# Fitting a minibinder to a Ruthgordonvirinae head-to-tail adaptor

Acidic side chains, flexible loops and exposed backbone make a difficult binding site. Water already suits these groups, so a binder that displaces it must offer something in return. Here that surface belongs to the head-to-tail adaptor from Ruthgordonvirinae, and the binder is a 65-residue helical protein.

Target sequence: MTKGGRVTITPNDLAEFTGGQVDPDAPGVQRLIDGALDVIRTYCGWHVLGEIRETLTLNGSGLKDQELPTTHVVEVHEVVEDGELVPSTAYRWSADGALRKRVGVWLDEFRAVEVTLTHGFERQADVELVALQLASRIAANPLGLRNEAVGAMTFGHGGSGVMLLDDEYVRLDPFRAVV

Starting binder: MDFDNPTLKELREWLNENADKMTKEEMREAYDYFSKVFKAQGLDLEEKRQYRNIEMFFYKRGIRR

Here is the predicted structure of the unmutated complex.
């Protein structure tokens, strides 16, 4: 879990969401919430919730646009290309996660572009709702052992045994930053 | 560009020139077409790296597959 922003979903949030069915002081509630967030992060390909500052090392695109693995940029602090600082006047950036070079293209080379930025949603209602829904389902069935016949097959592979619902995938798709 | 037998360099140049002028439907048609063509050609490691940037370019514009 990154430390760039505060925890965006708390045990009290889950307690309120479940109408008090979850005891926010029960041991392990935060780990359950963190698990739900990790499912979302894995699907989206980045942390999504929380503003963090980090440096990303990217393969250069060979295009005037360098796509960043994020859909929400707060600020781009520094760009280095092939070991050389790129002046802030030489590019523009978009809040939805792209760098556009004013002249030419980004060097088409492995690990050629390093971007230091602050990115991630401080608040995002759809992502927060999905996280709460998933955490609520895990809290209601913490062992993940019984389910309808179709759902049971998804729980038998790869760890927690909890999967997002079809509608939840659709809600998360705008926040994905993977191919 | 020869759309029947494009190179990745030609596709990048074409995207740099045209992508901002395209509708979402045109973007989807282009993605579907080039994905099929380059899959049929087969890509080596360097070409797969180049194509991944192109796929991200499409994906961020709402074109998923």
């Amino acid at each position: 879990m990154t430390k760039g922003g505060r925890v965006t979903i708390t045990p009290n949030d889950l307690a309120e969401f479940t109408g008090g069915q979850v005891d926010p002081d029960a041991p392990g509630v935060q780990r359950l919430i963190d698990g739900a967030l990790d499912v979302i992060r894995t699907y989206c390909g980045w942390h999504v919730l929380g503003e963090i500052r980090e440096t990303l090392t990217l393969n250069g695109s060979g295009l005037k646009d360098q796509e960043l693995p994020t859909t929400h940029v707060v600020e781009v602090h520094e760009v280095v290309e092939d070991g050389e600082l790129v002046p802030s006047t030489a590019y523009r950036w978009s809040a939805d996660g792209a760098l556009r070079k004013r002249v030419g293209v980004w060097l088409d080379e492995f690990r050629a572009v390093e971007v230091t930025l602050t990115h991630g949603f401080e608040r995002q209602a759809d992502v927060e709702l999905v996280a709460l829904q998933l955490a609520s389902r895990i809290a209601a069935n913490p062992l993940g052992l019984r389910n309808e016949a179709v759902g049971a097959m998804t729980f038998g592979h790869g760890g927690s045994g909890v999967m997002l619902l079809d509608d939840e995938y659709v809600r998360l798709d705008p926040f994905r930053a993977v191919v | 560009m020869d759309f029947d037998n494009p190179t990745l360099k030609e596709l990048r140049e074409w995207l740099n020139e045209n992508a901002d002028k395209m509708t979402k439907e045109e973007m989807r048609e282009a993605y579907d077409y080039f994905s099929k063509v380059f899959k049929a050609q087969g890509l080596d490691l360097e070409e797969k790296r180049q194509y991944r940037n192109i796929e991200m370019f499409f994906y961020k514009r709402g074109i998923r597959r």

Every structure here, and every gain, loss or tie, is a computational estimate rather than a measurement. Each mutant is built on the best design so far, the incumbent, and compared with it. Swaps always refer to the binder, which initially meets the target through helices 1 and 3.

## The tail and helix 3

Problem: Predict the effect of Q50→M + R64→L on complex formation.

Solution: Complex formation is predicted to be disfavoured. In the incumbent, Q50 on helix 3 grazes target D108, and R64 in the tail loop brushes target D173 and P174. Both swaps put a hydrophobic group near an acid, plausibly a poor match, but the mutant has no reliable docked arrangement to inspect.

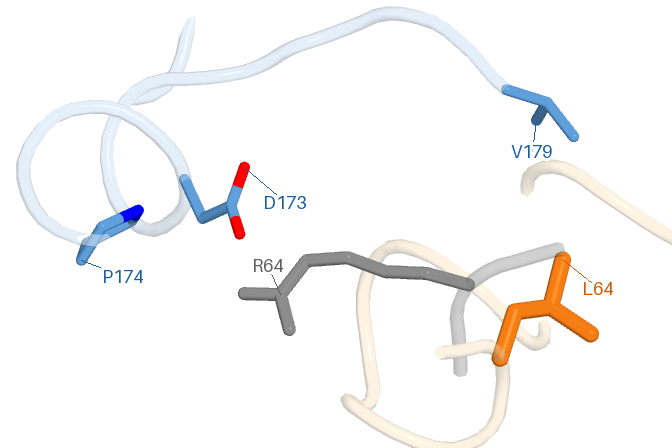
Binder R64→L near target D173, P174 and V179, with the old side chain gray, the new one orange and target residues blue. Each close-up shows one of several predicted models, with close polar atoms joined by dashes; the text counts only contacts that most of the models share.

Problem: Suppose R64→L is introduced alone. What happens to binding?

Solution: Predicted binding decreases, and the binder's placement is again uncertain. The tail swap is therefore harmful without Q50→M. Arginine's light contacts hardly explain this, though its charge may attract target D173 from a distance.

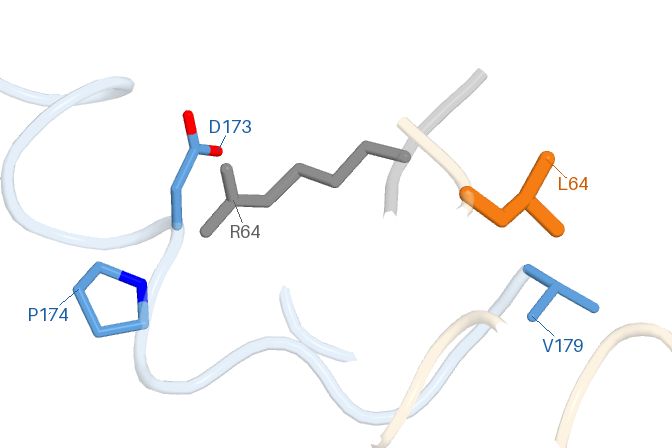
Binder R64→L with target D173, P174 and V179.

Problem: Is it true, as a colleague thinks, that R61→P binds more poorly than the incumbent?

Solution: Yes, according to the prediction. R61, near the end of helix 3, forms salt bridges with target D65 and E67, despite the like charge of target R100 nearby. Proline cannot make these bridges and may also distort the helix. No dependable complex emerges.

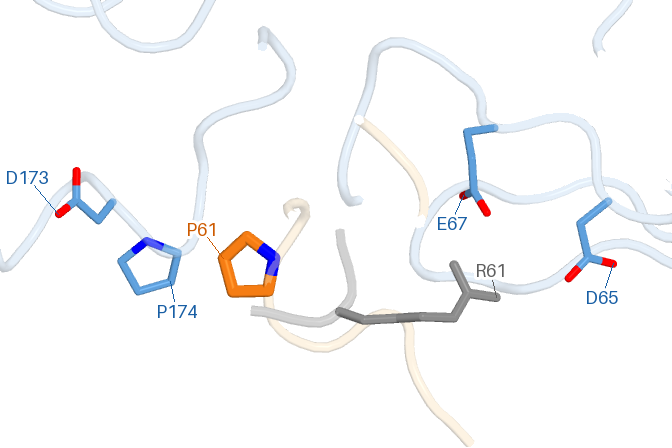
Binder R61→P, overlaid on the earlier design's pose, with target D65 and E67.

## The loops around target G62 and D108

Problem: What does L15→H + R49→K do to binding?

Solution: It weakens predicted binding. L15 on helix 1 only skims target L63, while R49 on helix 3 lies against target N59, E109 and F110 and pairs with D108. Lysine keeps the charge but lacks arginine's flat end, and histidine is more polar than leucine. With the docking unresolved, either swap could be responsible.

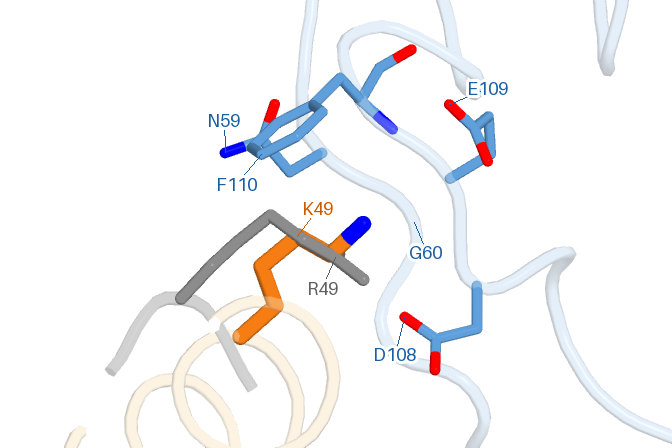
Binder R49→K with target N59, D108, E109 and F110.

Problem: Does R12→N hold the target more or less firmly than the incumbent?

Solution: Far less firmly, by the computed estimate. R12 reaches from helix 1 across target G62 and L63 to form a salt bridge with D108. Asparagine is short and neutral, so it probably supplies neither the reach nor the attraction. The mutant finds no convincing fit.

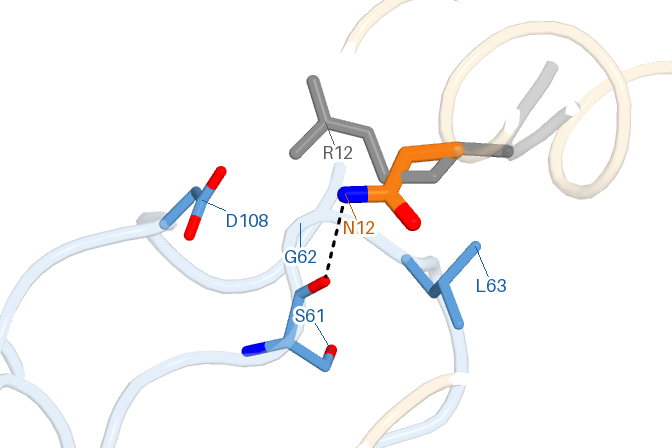
Binder R12→N with target G62, L63 and D108.

## Helix 3 along the acidic strand

Problem: Might R61→M be expected to bind more poorly?

Solution: Yes, poorer binding is expected, with no well-defined complex. Methionine is long and comfortable in a helix, but cannot pair with target D65 and E67. Its showing suggests that proline's trouble here goes beyond helix distortion, and that the charge matters.

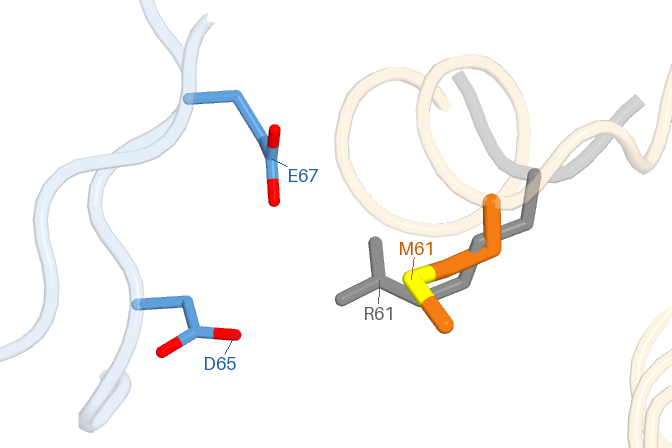
Binder R61→M with target D65 and E67.

Problem: Predict how N53→T + R64→K affects complex formation.

Solution: It is predicted to be strongly disfavoured. N53 on helix 3 hydrogen-bonds to the backbone of target G60 and rests against S61. Shorter, branched threonine may miss that bond, while lysine preserves the tail's charge but changes its shape. The modelled placement is too doubtful to separate these effects.

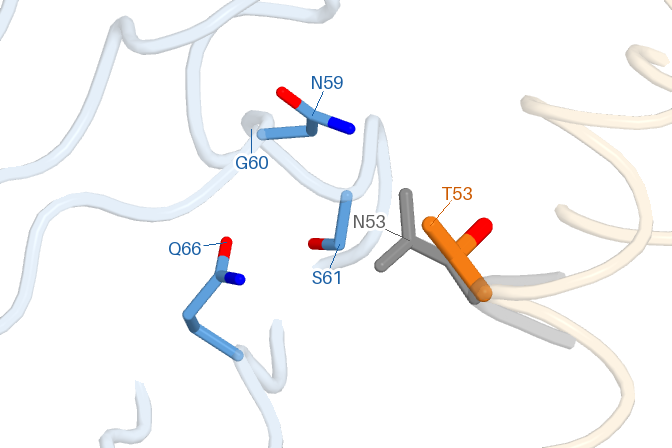
Binder N53→T, overlaid on the earlier design's pose, with target G60 and S61.

Problem: If R12→N + R61→T is introduced, what happens to binding?

Solution: Predicted binding falls sharply, and no trustworthy arrangement is found. Helix 1 gives up the charge that pairs with target D108, and helix 3 the charge that pairs with D65 and E67. Since R12→N is very damaging alone, this mutant says little about threonine.

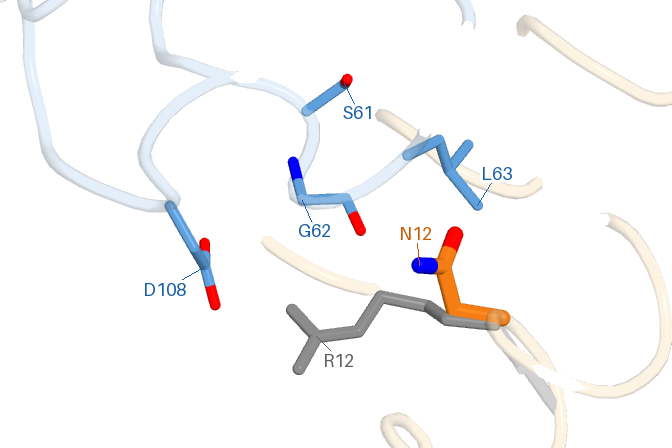
Binder R12→N, overlaid on the earlier design's pose, with target G62, L63 and D108.

Problem: A colleague suspects that F57→R + K60→R binds more poorly than the incumbent. Does it?

Solution: Yes, much more poorly in the prediction. On helix 3, F57 sits against target D65, while K60 lies along E67 and hydrogen-bonds to the backbone of L68, T70 and G97. Arginine may fit that backbone niche badly, or the added charge may crowd binder R61. Without a credible complex, both remain guesses.

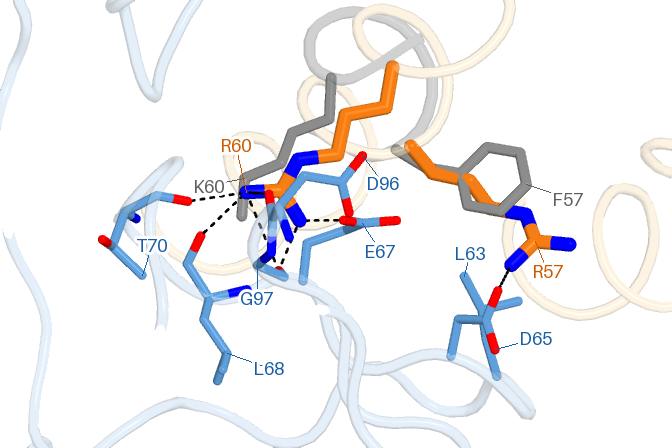
Binder F57→R + K60→R with target D65, E67, L68, T70 and G97.

## Helix 1 and the target's C-terminus

Problem: What effect does R12→K have on binding?

Solution: It strengthens predicted binding, and this mutant becomes the incumbent. Lysine retains the packing against target G62 and L63 and the salt bridge with D108, and adds a hydrogen bond to the backbone of S61. Elsewhere, binder N16 gains a backbone hydrogen bond to target K64, and binder Q50 settles against D108. The slimmer tip seems to fit better while keeping the charge that asparagine lacks.

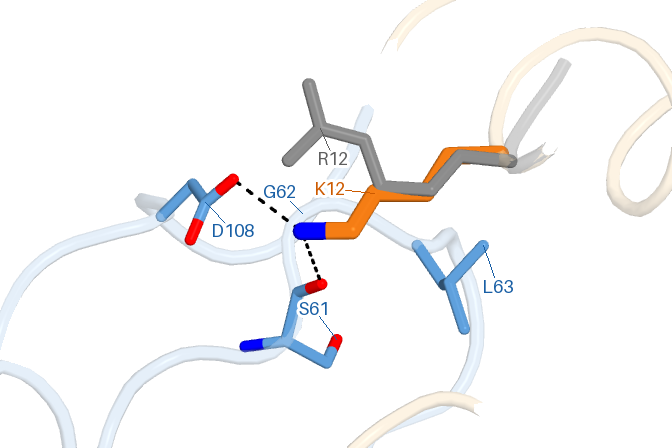
Binder R12→K with target S61, G62, L63 and D108.

Problem: With K12→Q + R52→F, is the binder's grip on the target tighter or looser than the incumbent's?

Solution: Much looser, the calculation suggests, and the docking becomes uncertain. Glutamine removes the charge facing target D108, while phenylalanine replaces a helix 3 arginine that just reaches target V179. The result fits a need for positive charge at binder position 12, but the aromatic swap may contribute.

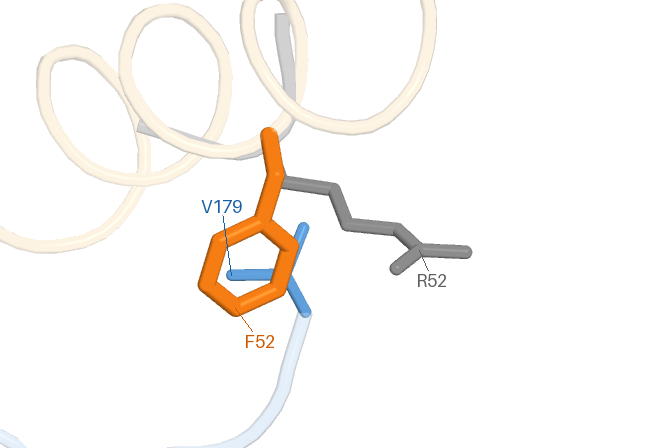
Binder R52→F, overlaid on the earlier design's pose, with target V179.

Problem: Might M56→Q be expected to bind more poorly?

Solution: No, it is predicted to bind better, and it joins K12 in the incumbent. M56, on helix 3, lies against target E67, A177, V178 and V179. Glutamine keeps the E67 contact and hydrogen-bonds to the backbone of A177 and V179, so this apparently greasy stretch seems to reward a partner for its backbone.

Nearby, binder Y59 gains a hydrogen bond to target R176 and contact with V178, and binder K60 meets A177. Binder K12 loses its bond to target S61, which is evidently dispensable.

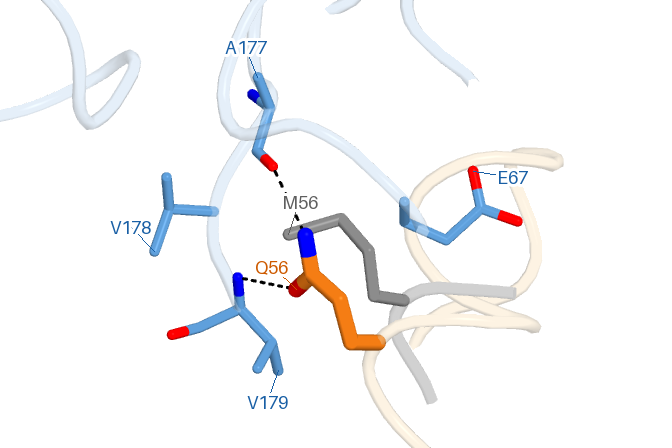
Binder M56→Q with target E67, A177, V178 and V179.

Problem: Predict the effect of R64→L on complex formation in this incumbent.

Solution: Complex formation is predicted to be heavily disfavoured. R64 now hydrogen-bonds to the backbone of target D173, although it lies near the like-charged R176. Leucine trades that bond for packing against V179. Binder K12 regains its bond to target S61, but binder Y59 loses its bond to R176. Hydrophobic contact appears a poor substitute for the polar links at this end.

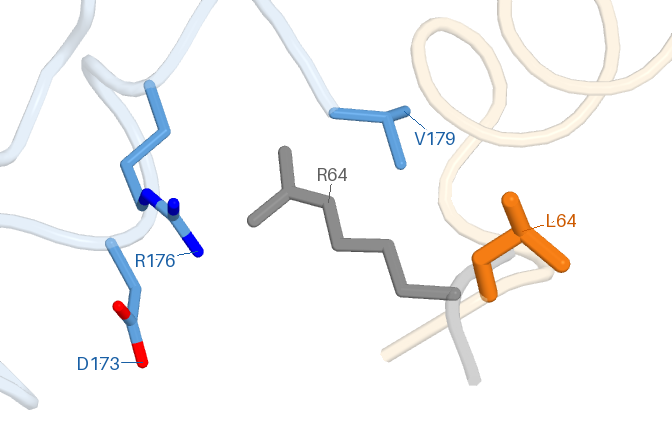
Binder R64→L with target D173, R176 and V179.

## Charged and polar contacts along the helices

Problem: With R49→E introduced, what happens to binding?

Solution: Predicted binding stays about level, and the incumbent remains. Glutamate loses arginine's salt bridge and backbone hydrogen bond with target D108 but still rests against F110. Binder K12 recovers its bond to target S61 and binder L15 packs against L63, while binder Y59 leaves V178. These shifts may offset the loss. Either way, this salt bridge looks optional, which casts some suspicion on histidine in the earlier L15→H + R49→K.

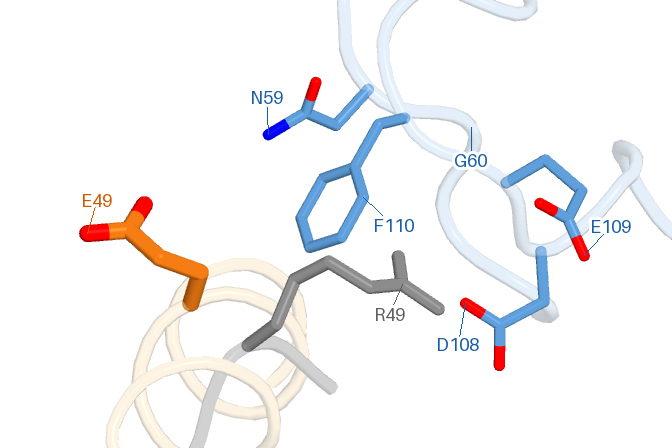
Binder R49→E with target D108, E109 and F110.

Problem: Is a colleague correct that D20→H + K60→R binds more poorly than the incumbent?

Solution: Yes, the predicted loss is large. D20 on helix 1 forms salt bridges with target K64 and R100, whereas histidine makes no lasting contact. Arginine at binder position 60 keeps the E67 salt bridge and backbone bonds to target L68 and T70, but exchanges G97 for D96 and leaves A177.

Binder N53 gains a bond to the backbone of target S61, while binder N16 loses its backbone bond to K64 and binder Y59 its bond to R176. The missing D20 bridges are a plausible cause, but neither swap is tested alone.

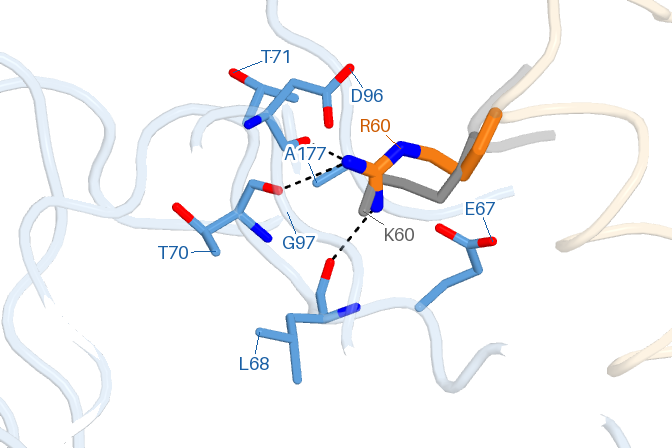
Binder K60→R with target E67, L68, T70, D96 and G97.

Problem: What does N53→R do to binding?

Solution: It greatly weakens predicted binding, leaving no clear placement. Asparagine fits closely against target G60 and S61, and arginine is probably too long for that space. Together with the less conclusive threonine mutant, this suggests a need for asparagine's particular geometry.

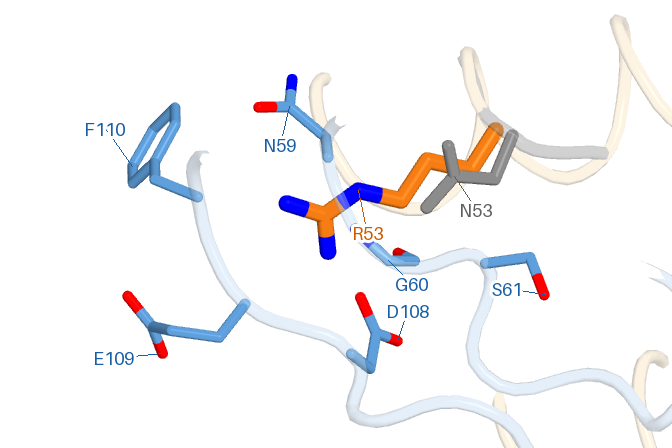
Binder N53→R, overlaid on the earlier design's pose, with target N59, G60 and S61.

Problem: Does Q41→R + E46→D bind the target more or less strongly than the incumbent?

Solution: More strongly, as modelled, and both swaps enter the incumbent. Binder position 41, in a loop, has no persistent target contact before or after. On helix 3, E46 has none either, and aspartate only grazes target F110. Binder R49, however, gains packing against target N59, D108 and E109. The effect may be indirect, and neither swap can be credited separately.

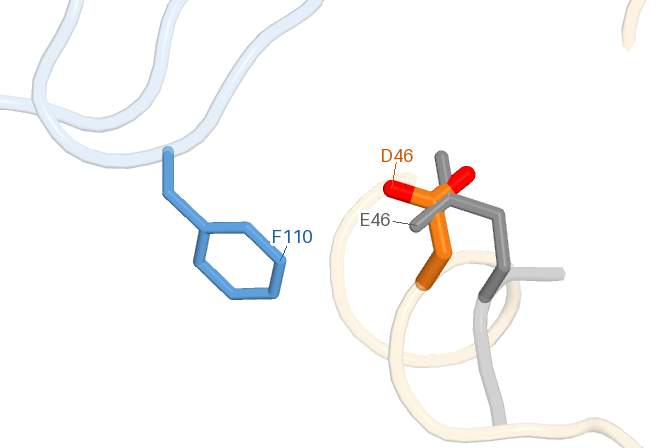
Binder E46→D with target F110.

Problem: Might R61→Y be expected to bind more poorly?

Solution: Yes, far poorer binding is expected, with no secure docking. Tyrosine can donate a hydrogen bond but cannot replace the salt bridges to target D65 and E67. Like proline, methionine and threonine at this position, it lacks positive charge.

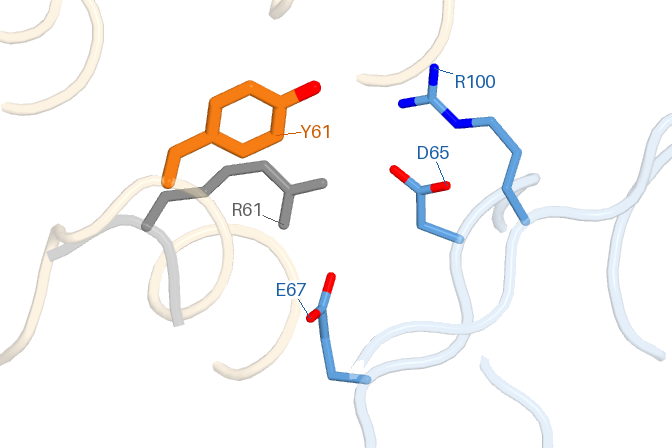
Binder R61→Y, overlaid on the earlier design's pose, with target D65, E67 and R100.

## What the target wants

The best design carries R12→K + Q41→R + E46→D + M56→Q. It is predicted to bind far better than the start, through a confidently modelled interface.

Final binder: MDFDNPTLKELKEWLNENADKMTKEEMREAYDYFSKVFKARGLDLDEKRQYRNIEQFFYKRGIRR

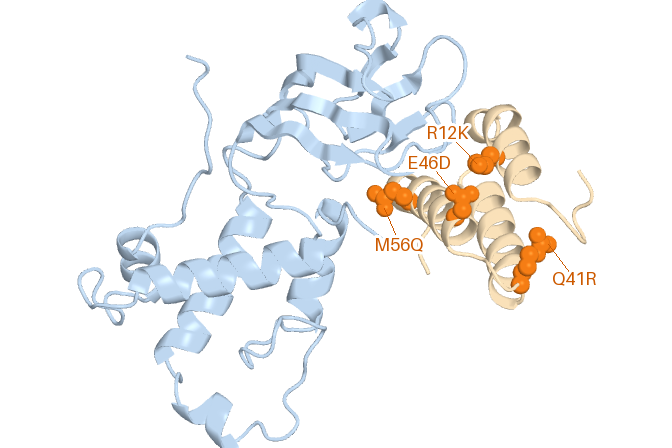
The final complex, with the target pale blue, the binder pale orange and side chains that differ from the start as orange spheres.

The predictions favor long, positive side chains facing the target's acids: lysine at binder position 12 for D108, and arginine at 61 for D65 and E67. They also favor well-fitted partners for exposed target backbone: binder N53 for G60, Q56 for A177 and V179, and R64 for D173 and R176.

Binder D20 and K60 appear worth keeping, though they are only changed alongside other residues. Binder N16, F57 and Y59 supply further contacts in the model, while the charge at position 49 is negotiable and R41 and D46 are supported only as a pair.

The swaps to avoid, on these estimates, are neutral residues at binder positions 12 and 61, bulky arginine at 53 and leucine at 64. Even beside the target's hydrophobic residues, a side chain that hydrogen-bonds to their backbone can be the better choice.